Designing a minibinder for the Tdi1 C-terminal domain-containing protein

The starting design is an 86-residue minibinder that rests its first and third helices on the target, a T6SS immunity protein Tdi1 C-terminal domain-containing protein from Actinomycetes (possibly just one domain of it). All structures and binding effects here are computed, and none is measured.

Target: MAIGAGSSFGNGIIRIHDAHQSRRAVALIGEVFPEYQGRVIPFAKDWLGRQFAVPTHDGLPTADRILLMEPGSGDAFVVDVTLADLFDQEMVEEPDTFLAADLFAEWRRQYPGRVPADECVGFKVPLFLGGQGEVENLEVSDEEVYWGLFGQLRSQVKG

Starting binder: SDFDDIIEYLKEYFIELFKDYYQQYFGEDIDDDEFEEKVDEKVEEFEDEDFEDEDFELKFFARFFELFLDVLQEFLKDGGFFFSLR

Predicted complex (target, then binder):
Amino acid sequence: MAIGAGSSFGNGIIRIHDAHQSRRAVALIGEVFPEYQGRVIPFAKDWLGRQFAVPTHDGLPTADRILLMEPGSGDAFVVDVTLADLFDQEMVEEPDTFLAADLFAEWRRQYPGRVPADECVGFKVPLFLGGQGEVENLEVSDEEVYWGLFGQLRSQVKG
Amino acid sequence: SDFDDIIEYLKEYFIELFKDYYQQYFGEDIDDDEFEEKVDEKVEEFEDEDFEDEDFELKFFARFFELFLDVLQEFLKDGGFFFSLR
Repeated sequence: MAIGAGSSFGNGIIRIHDAHQSRRAVALIGEVFPEYQGRVIPFAKDWLGRQFAVPTHDGLPTADRILLMEPGSGDAFVVDVTLADLFDQEMVEEPDTFLAADLFAEWRRQYPGRVPADECVGFKVPLFLGGQGEVENLEVSDEEVYWGLFGQLRSQVKG
Repeated sequence: SDFDDIIEYLKEYFIELFKDYYQQYFGEDIDDDEFEEKVDEKVEEFEDEDFEDEDFELKFFARFFELFLDVLQEFLKDGGFFFSLR
């Protein structure tokens, strides 16, 4: 498997951004999480369309925490780890916690193709509107449409 | 070599990230020559390390990305201070 930006791993469970994809991710994040606009450097996304980013404070990147940004729940989770710890330890030791690996395995048993880079497996009903984190509530979605729609729905709920 | 090609690719990637982030945060374009020079200095330290590990693709990316964050932070502290005096 080639090292580099834009590479996918684990049968598509996670992808590393290239510069274009990071720029696109900044725009998507601004649609759902306007409070983080200008305060993130995205570096990866997962099969559920969640974004992994380095948060910034006063323009300066932080070295000891990561944001996991989830449009389905409308939540951005702070994980107090370095990037090296995330990839070397946490994703290896806790793949279900960080990548929903059990749900991914179940999804792939029913839908064994790989998802294109511009799509994601998104929720039919957002989690913040009572949707459940189960395969029956999942479908392949266009990434930009998914983030845009869930951003609009989130803004209506959170005001 | 494959290593040299990967390093050059990642340097180009991080220079683009730097320019995008600088533009996003400061609203200005910047000459990236000084940033590239700092990345080159850090990369020389990096080339002495062993990349034979099976899992090196993600580990290598993570270490290189952390190098990028260090250079970015160092550069912005100098540049941000300088711009704030204007």

On the binder's helix 1, Glu16 and Asp20 form salt bridges with target Arg23, while Tyr21 and Tyr25 reach the loop around target Gly59. Helix 3 covers target Ile16, Phe43, Leu83 and Phe87 and runs on to target Pro61. Each round swaps binder residues in the parent, the leading design at that point.

1. True or false: with lysine 59 to arginine and phenylalanine 65 to methionine, the binder is predicted to bind less well than the parent. True, and the parent stays. On helix 3, Lys59 touches target Asp88, and Phe65 lies against target Phe43 and Leu83. Losing the ring may loosen that nonpolar fit, but the variant cannot be placed reliably and neither swap is isolated.

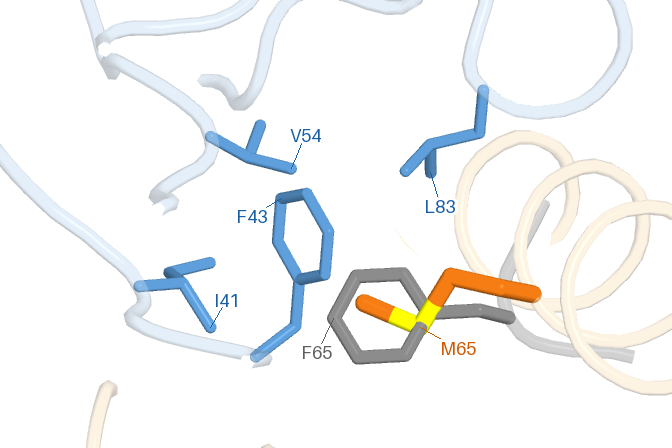
Phenylalanine 65 to methionine near target Phe43 and Leu83, with the old side chain gray, the new one orange and target residues blue. Dashes in these pictures mark polar contacts in a single prediction; a bond that most other predictions lack is treated as absent in the text.

2. What happens to predicted binding with tyrosine 13 to leucine, tyrosine 21 to phenylalanine and lysine 59 to arginine? It falls sharply, so the swaps are dropped. In the parent, Tyr13 touches target Ala5, Asp18 and Ala19 and hydrogen-bonds to the backbone of target His17. Tyr21 bonds to target Thr56 and the Gly59 backbone. Neither replacement has a hydroxyl, a plausible cost, though the variant's position is too uncertain to confirm it.

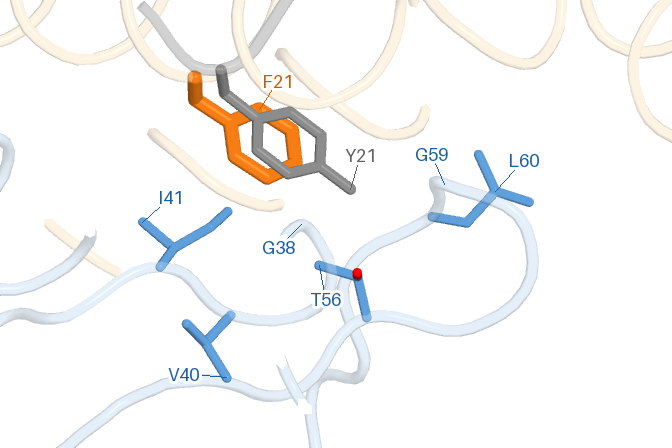
Tyrosine 21 to phenylalanine, laid onto the parent's pose, near target Ile41, Thr56 and Gly59.

3. Could you advise whether tyrosine 9 to phenylalanine with tyrosine 21 to phenylalanine weakens or strengthens the modelled grip? It weakens it, and the parent stands. No dependable pose emerges. Both swaps on helix 1 remove a hydroxyl, but Tyr9 only leans on target Ala5, whereas Tyr21 makes hydrogen bonds. That makes position 21 the likelier cause, without proving it.

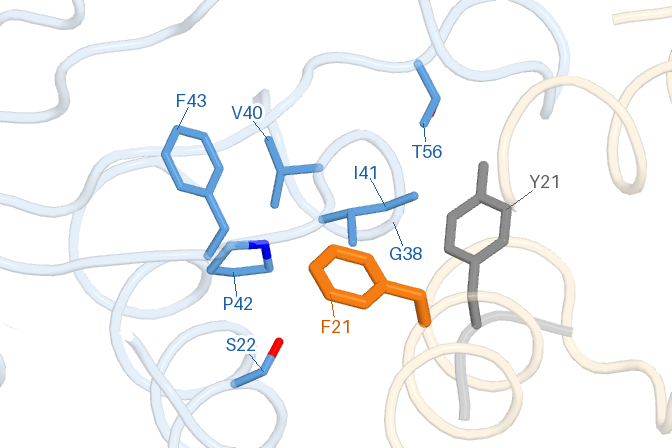
Tyrosine 21 to phenylalanine, overlaid on the parent's pose, near target Ile41, Phe43 and Thr56.

4. True or false: lysine 59 to arginine with glutamine 73 to asparagine lowers predicted binding. False; it stays about the same, and the parent is retained. Arg59 adds a salt bridge to target Asp88. The shorter Asn73 keeps the hydrogen bond to the backbone of target Pro61 but no longer nestles against that residue. The effects may cancel, or both may be small.

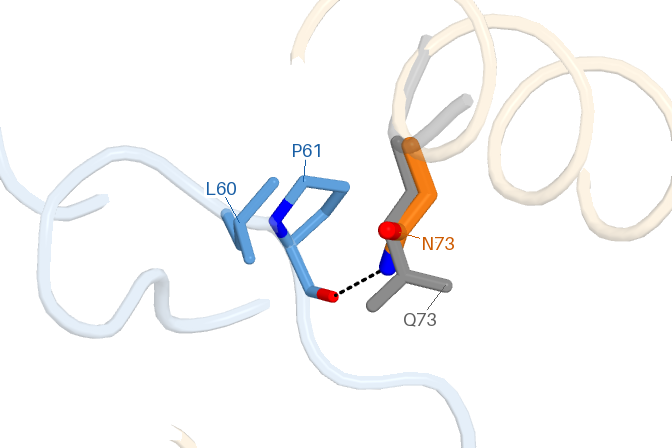
Glutamine 73 to asparagine beside target Leu60 and Pro61.

5. What happens to binding in the variant with leucine 58 to valine and lysine 59 to arginine? It is predicted to go down, and neither swap is kept. Leu58 reaches from helix 3 into target Phe9, Ile16 and Phe87. Valine may be too short for this greasy patch and is less suited to a helix. With an uncertain pose and a second swap, this remains an inference.

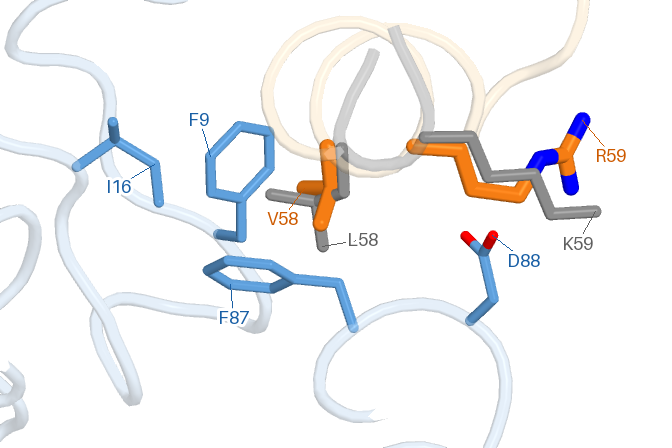
Leucine 58 to valine and lysine 59 to arginine near target Phe9, Ile16, Phe87 and Asp88.

6. Do phenylalanine 56 to tryptophan, phenylalanine 65 to methionine and leucine 69 to isoleucine weaken or strengthen the predicted grip? They strengthen it, and this variant becomes the parent. The larger Trp56 keeps target Ile3 and adds Met1. Ile69 keeps target Val54 and Pro61 and adds Thr62 and Ala63, while Met65 holds target Leu83 but loses Phe43. The binder also shifts, rearranging the hydrogen bonds of helix 1. Broader packing may help, though no single swap earns the credit. Methionine at 65, also present in round 1, is evidently acceptable in this company.

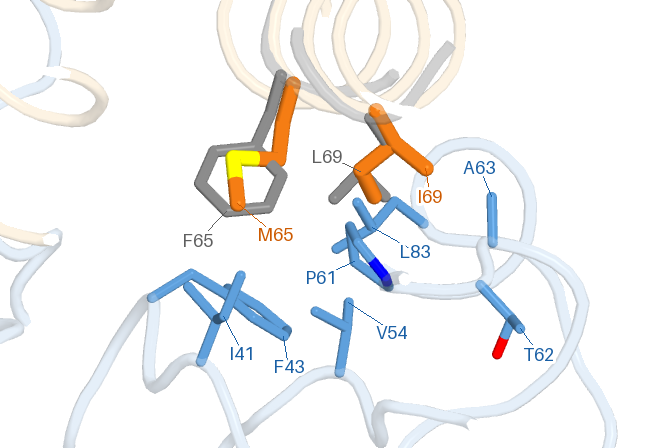
Leucine 69 to isoleucine and phenylalanine 65 to methionine near target Phe43, Val54, Pro61 and Leu83.

7. True or false: with lysine 59 to tyrosine, alanine 62 to serine and phenylalanine 81 to leucine, the binder is expected to fall short of the parent. True, by a wide margin, so the parent remains. Tyrosine removes the positive charge beside target Asp88, and serine brings a hydroxyl to where Ala62 meets nonpolar target Leu83 and Phe87. Phe81, in a loop, has no lasting target contact. Either helix swap could hurt, but there is no trustworthy pose to check.

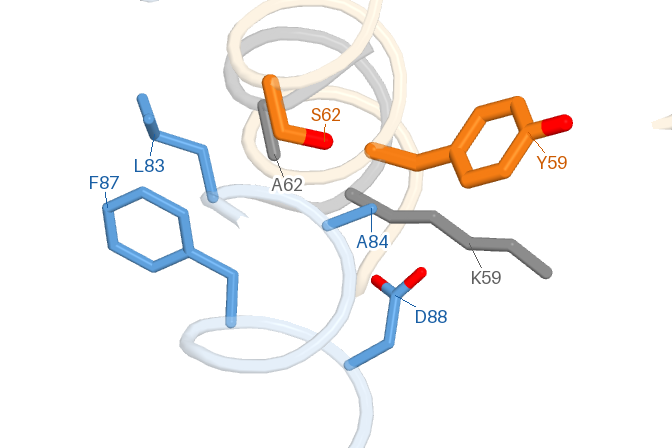
Alanine 62 to serine and lysine 59 to tyrosine near target Leu83, Phe87 and Asp88.

8. What does phenylalanine 61 to glutamate do to computed binding? It lowers it greatly, and the swap is discarded. Phe61, on helix 3, presses against Ile16 and Phe43 on the target's strands. The variant has no well-defined placement, but this lone swap probably costs twice: it removes a large nonpolar ring and puts a charge against a surface that cannot compensate for it.

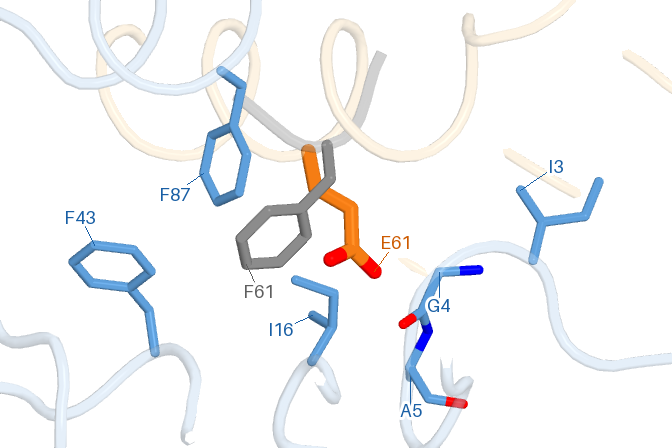
Phenylalanine 61 to glutamate near target Ile16, Phe43 and Phe87.

9. Would glutamine 24 to glutamate, alanine 62 to isoleucine and phenylalanine 81 to tyrosine loosen or tighten the modelled grip? They loosen it, leaving the parent in place. Glu24 touches target Ala19, His20 and Arg23 as Gln24 does, with no new salt bridge, and Tyr81 stays off the interface. Ile62 adds target Ala84, but Tyr21 loses target Ile41, Ile69 loses target Ala63, and Glu66 loses its hydrogen bond to the backbone of target Leu83. The extra bulk at 62 may disturb the fit.

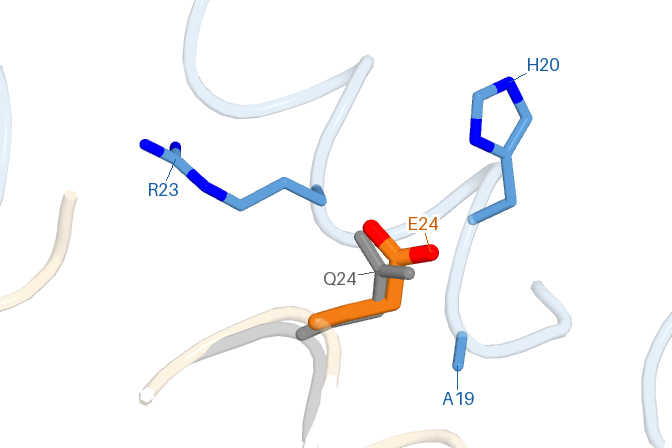
Glutamine 24 to glutamate beside target Ala19, His20 and Arg23.

10. True or false: phenylalanine 14 to tyrosine with leucine 17 to valine reduces predicted binding. False; it improves, giving a new parent. On helix 1, Phe14 rests against target Ile3, whereas Tyr14 only grazes target Ile3, Gly4 and Ala5. Val17 meets target Ala5 as leucine does, and Trp56 loses target Met1 and Ile3. These contacts do not explain the gain.

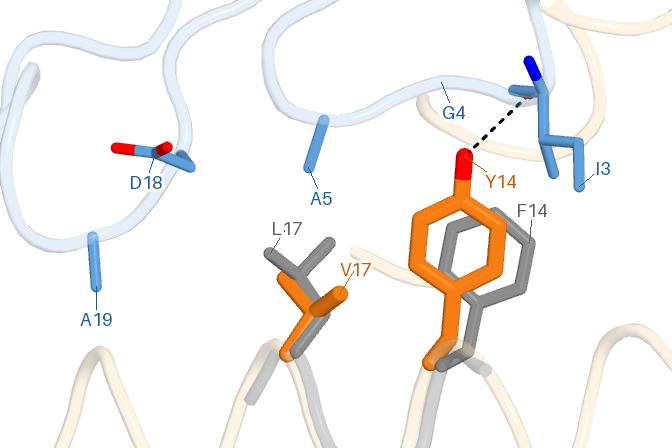
Leucine 17 to valine and phenylalanine 14 to tyrosine near target Ile3, Gly4 and Ala5.

11. What happens to binding with arginine 63 to threonine? It is predicted to drop steeply, so arginine stays. In this parent, Arg63 on helix 3 touches target Ala84 and forms a salt bridge with target Asp88. Short, neutral threonine cannot make that bridge and favors helices less. Either could matter; the variant's pose is unresolved.

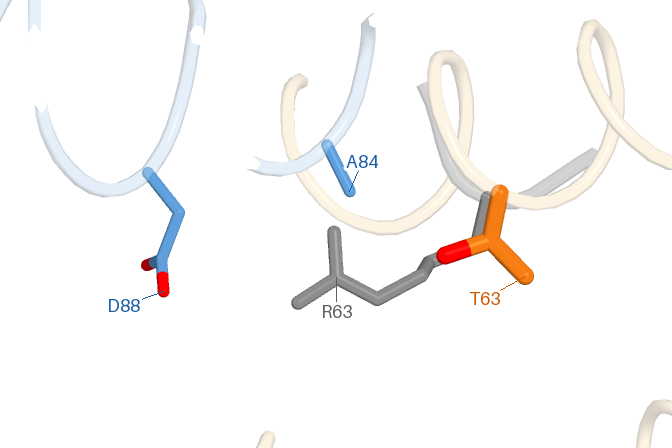
Arginine 63 to threonine near target Ala84 and Asp88.

12. Can you say whether glutamine 73 to asparagine, on its own, weakens or strengthens the predicted grip? It strengthens it, and the swap is carried forward. Asn73 gives up contact with target Leu60 but keeps the hydrogen bond to the backbone of target Pro61. A shorter amide may make that bond with less flexibility to lose. Round 4, where nothing much changes, has a different parent and an accompanying swap.

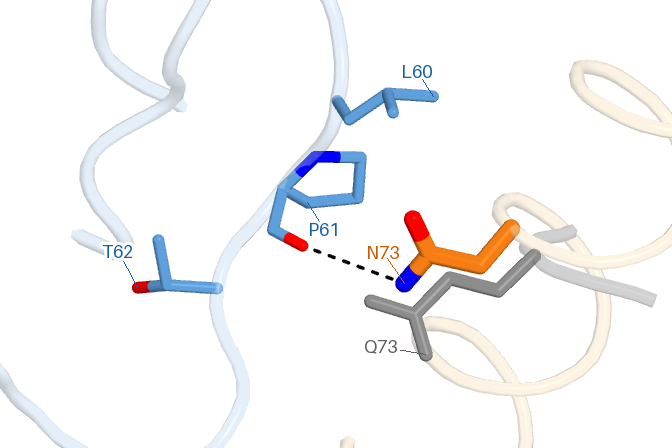
Glutamine 73 to asparagine beside target Leu60, Pro61 and Thr62.

13. True or false: with phenylalanine 60 to leucine and leucine 72 to phenylalanine, modelled binding is poorer than the parent's. False; it is better, and this variant takes over as parent. Position 60 has no persistent target contact before or after. Phe72 meets target Pro61 as leucine does, and aromatic rings often sit well against proline. The binder also moves: Tyr13 gains target Asp18 and Ala19, and Glu16 gains target Ala19, while backbone hydrogen bonds to target Ala5 and His17 disappear. Either swap or the repositioning could be responsible.

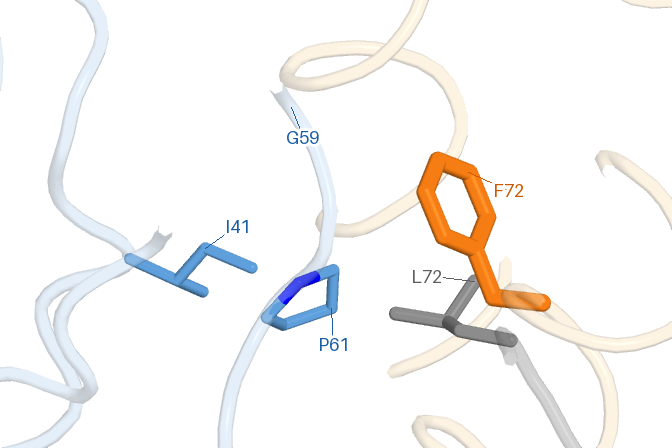
Leucine 72 to phenylalanine near target Ile41, Gly59 and Pro61.

14. What becomes of predicted binding with tyrosine 25 to serine and lysine 59 to arginine? It declines heavily, and both swaps are set aside. Tyr25 covers target Asp58 and Gly59 and hydrogen-bonds to the latter's backbone, whereas little Ser25 merely brushes target Gly38. Arg59 still touches target Asp88. The lost tyrosine is the likelier cause, and new bonds from Arg63 to target Asp88 and Glu66 to target Leu83 do not make up the difference.

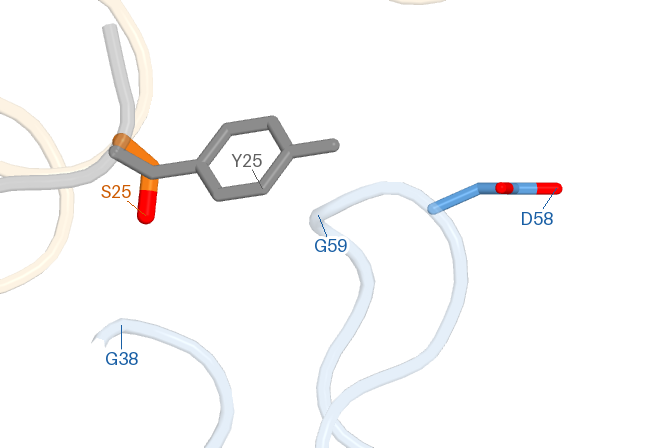
Tyrosine 25 to serine near target Gly38, Asp58 and Gly59.

15. Could you advise whether aspartate 48 to lysine weakens or strengthens the computed grip? It weakens it greatly, and the parent is kept. Neither residue at this loop position stays in touch with the target. Elsewhere, Tyr13 trades target Ala19 for Ala5, Phe61 loses target Leu83, and Glu66 gains it. These changes hardly explain so large a fall; the charge reversal may unsettle the binder itself.

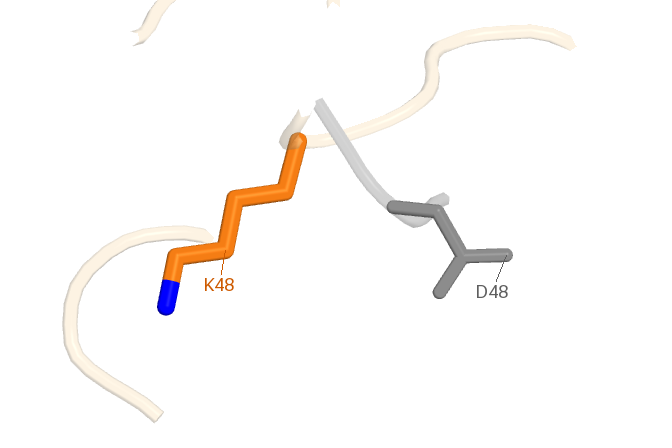
Aspartate 48 to lysine, with the old binder laid onto the new pose and no target residue close enough to draw.

The best design is the one from round 13, which also carries the swaps of rounds 6, 10 and 12. It is predicted to bind far better than the start, and its interface is modelled with confidence.

Final binder: SDFDDIIEYLKEYYIEVFKDYYQQYFGEDIDDDEFEEKVDEKVEEFEDEDFEDEDWELKLFARFMELFIDVFNEFLKDGGFFFSLR

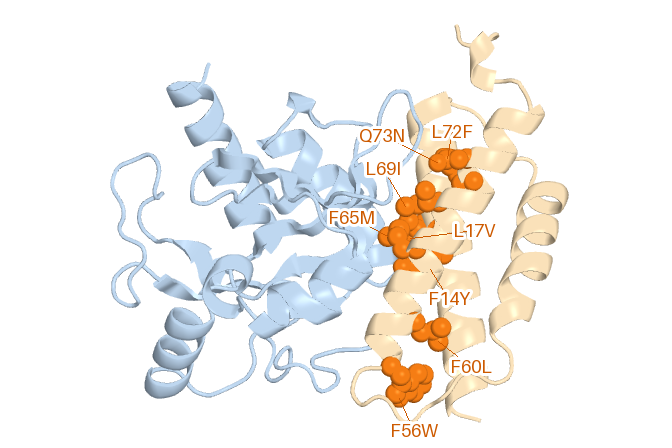
The final complex, with the target pale blue, the binder pale orange and side chains that differ from the start as orange spheres.

For this target, the predictions favor a nonpolar face on helix 3. Leu58 and especially Phe61 cover the patch around target Ile16, Phe43 and Phe87, with small Ala62 and flexible Met65 against target Leu83. Ile69 and Phe72 flank target Pro61, and the short amide of Asn73 bonds to its backbone. On helix 1, they favor tyrosines at 21 and 25, whose rings and hydroxyls suit the loop around target Gly59. Tyr13 lies by target Ala19, and the acidic Glu16 and Asp20, never varied, pair with target Arg23.

The predictions argue against a charge at 61, threonine for Arg63 and lysine for Asp48, although the last two positions make no steady contact in the final model. Less certainly, since these swaps come in groups, they disfavor shortening Leu58, making Ala62 polar or bulky, and replacing the tyrosines at 13, 21 and 25.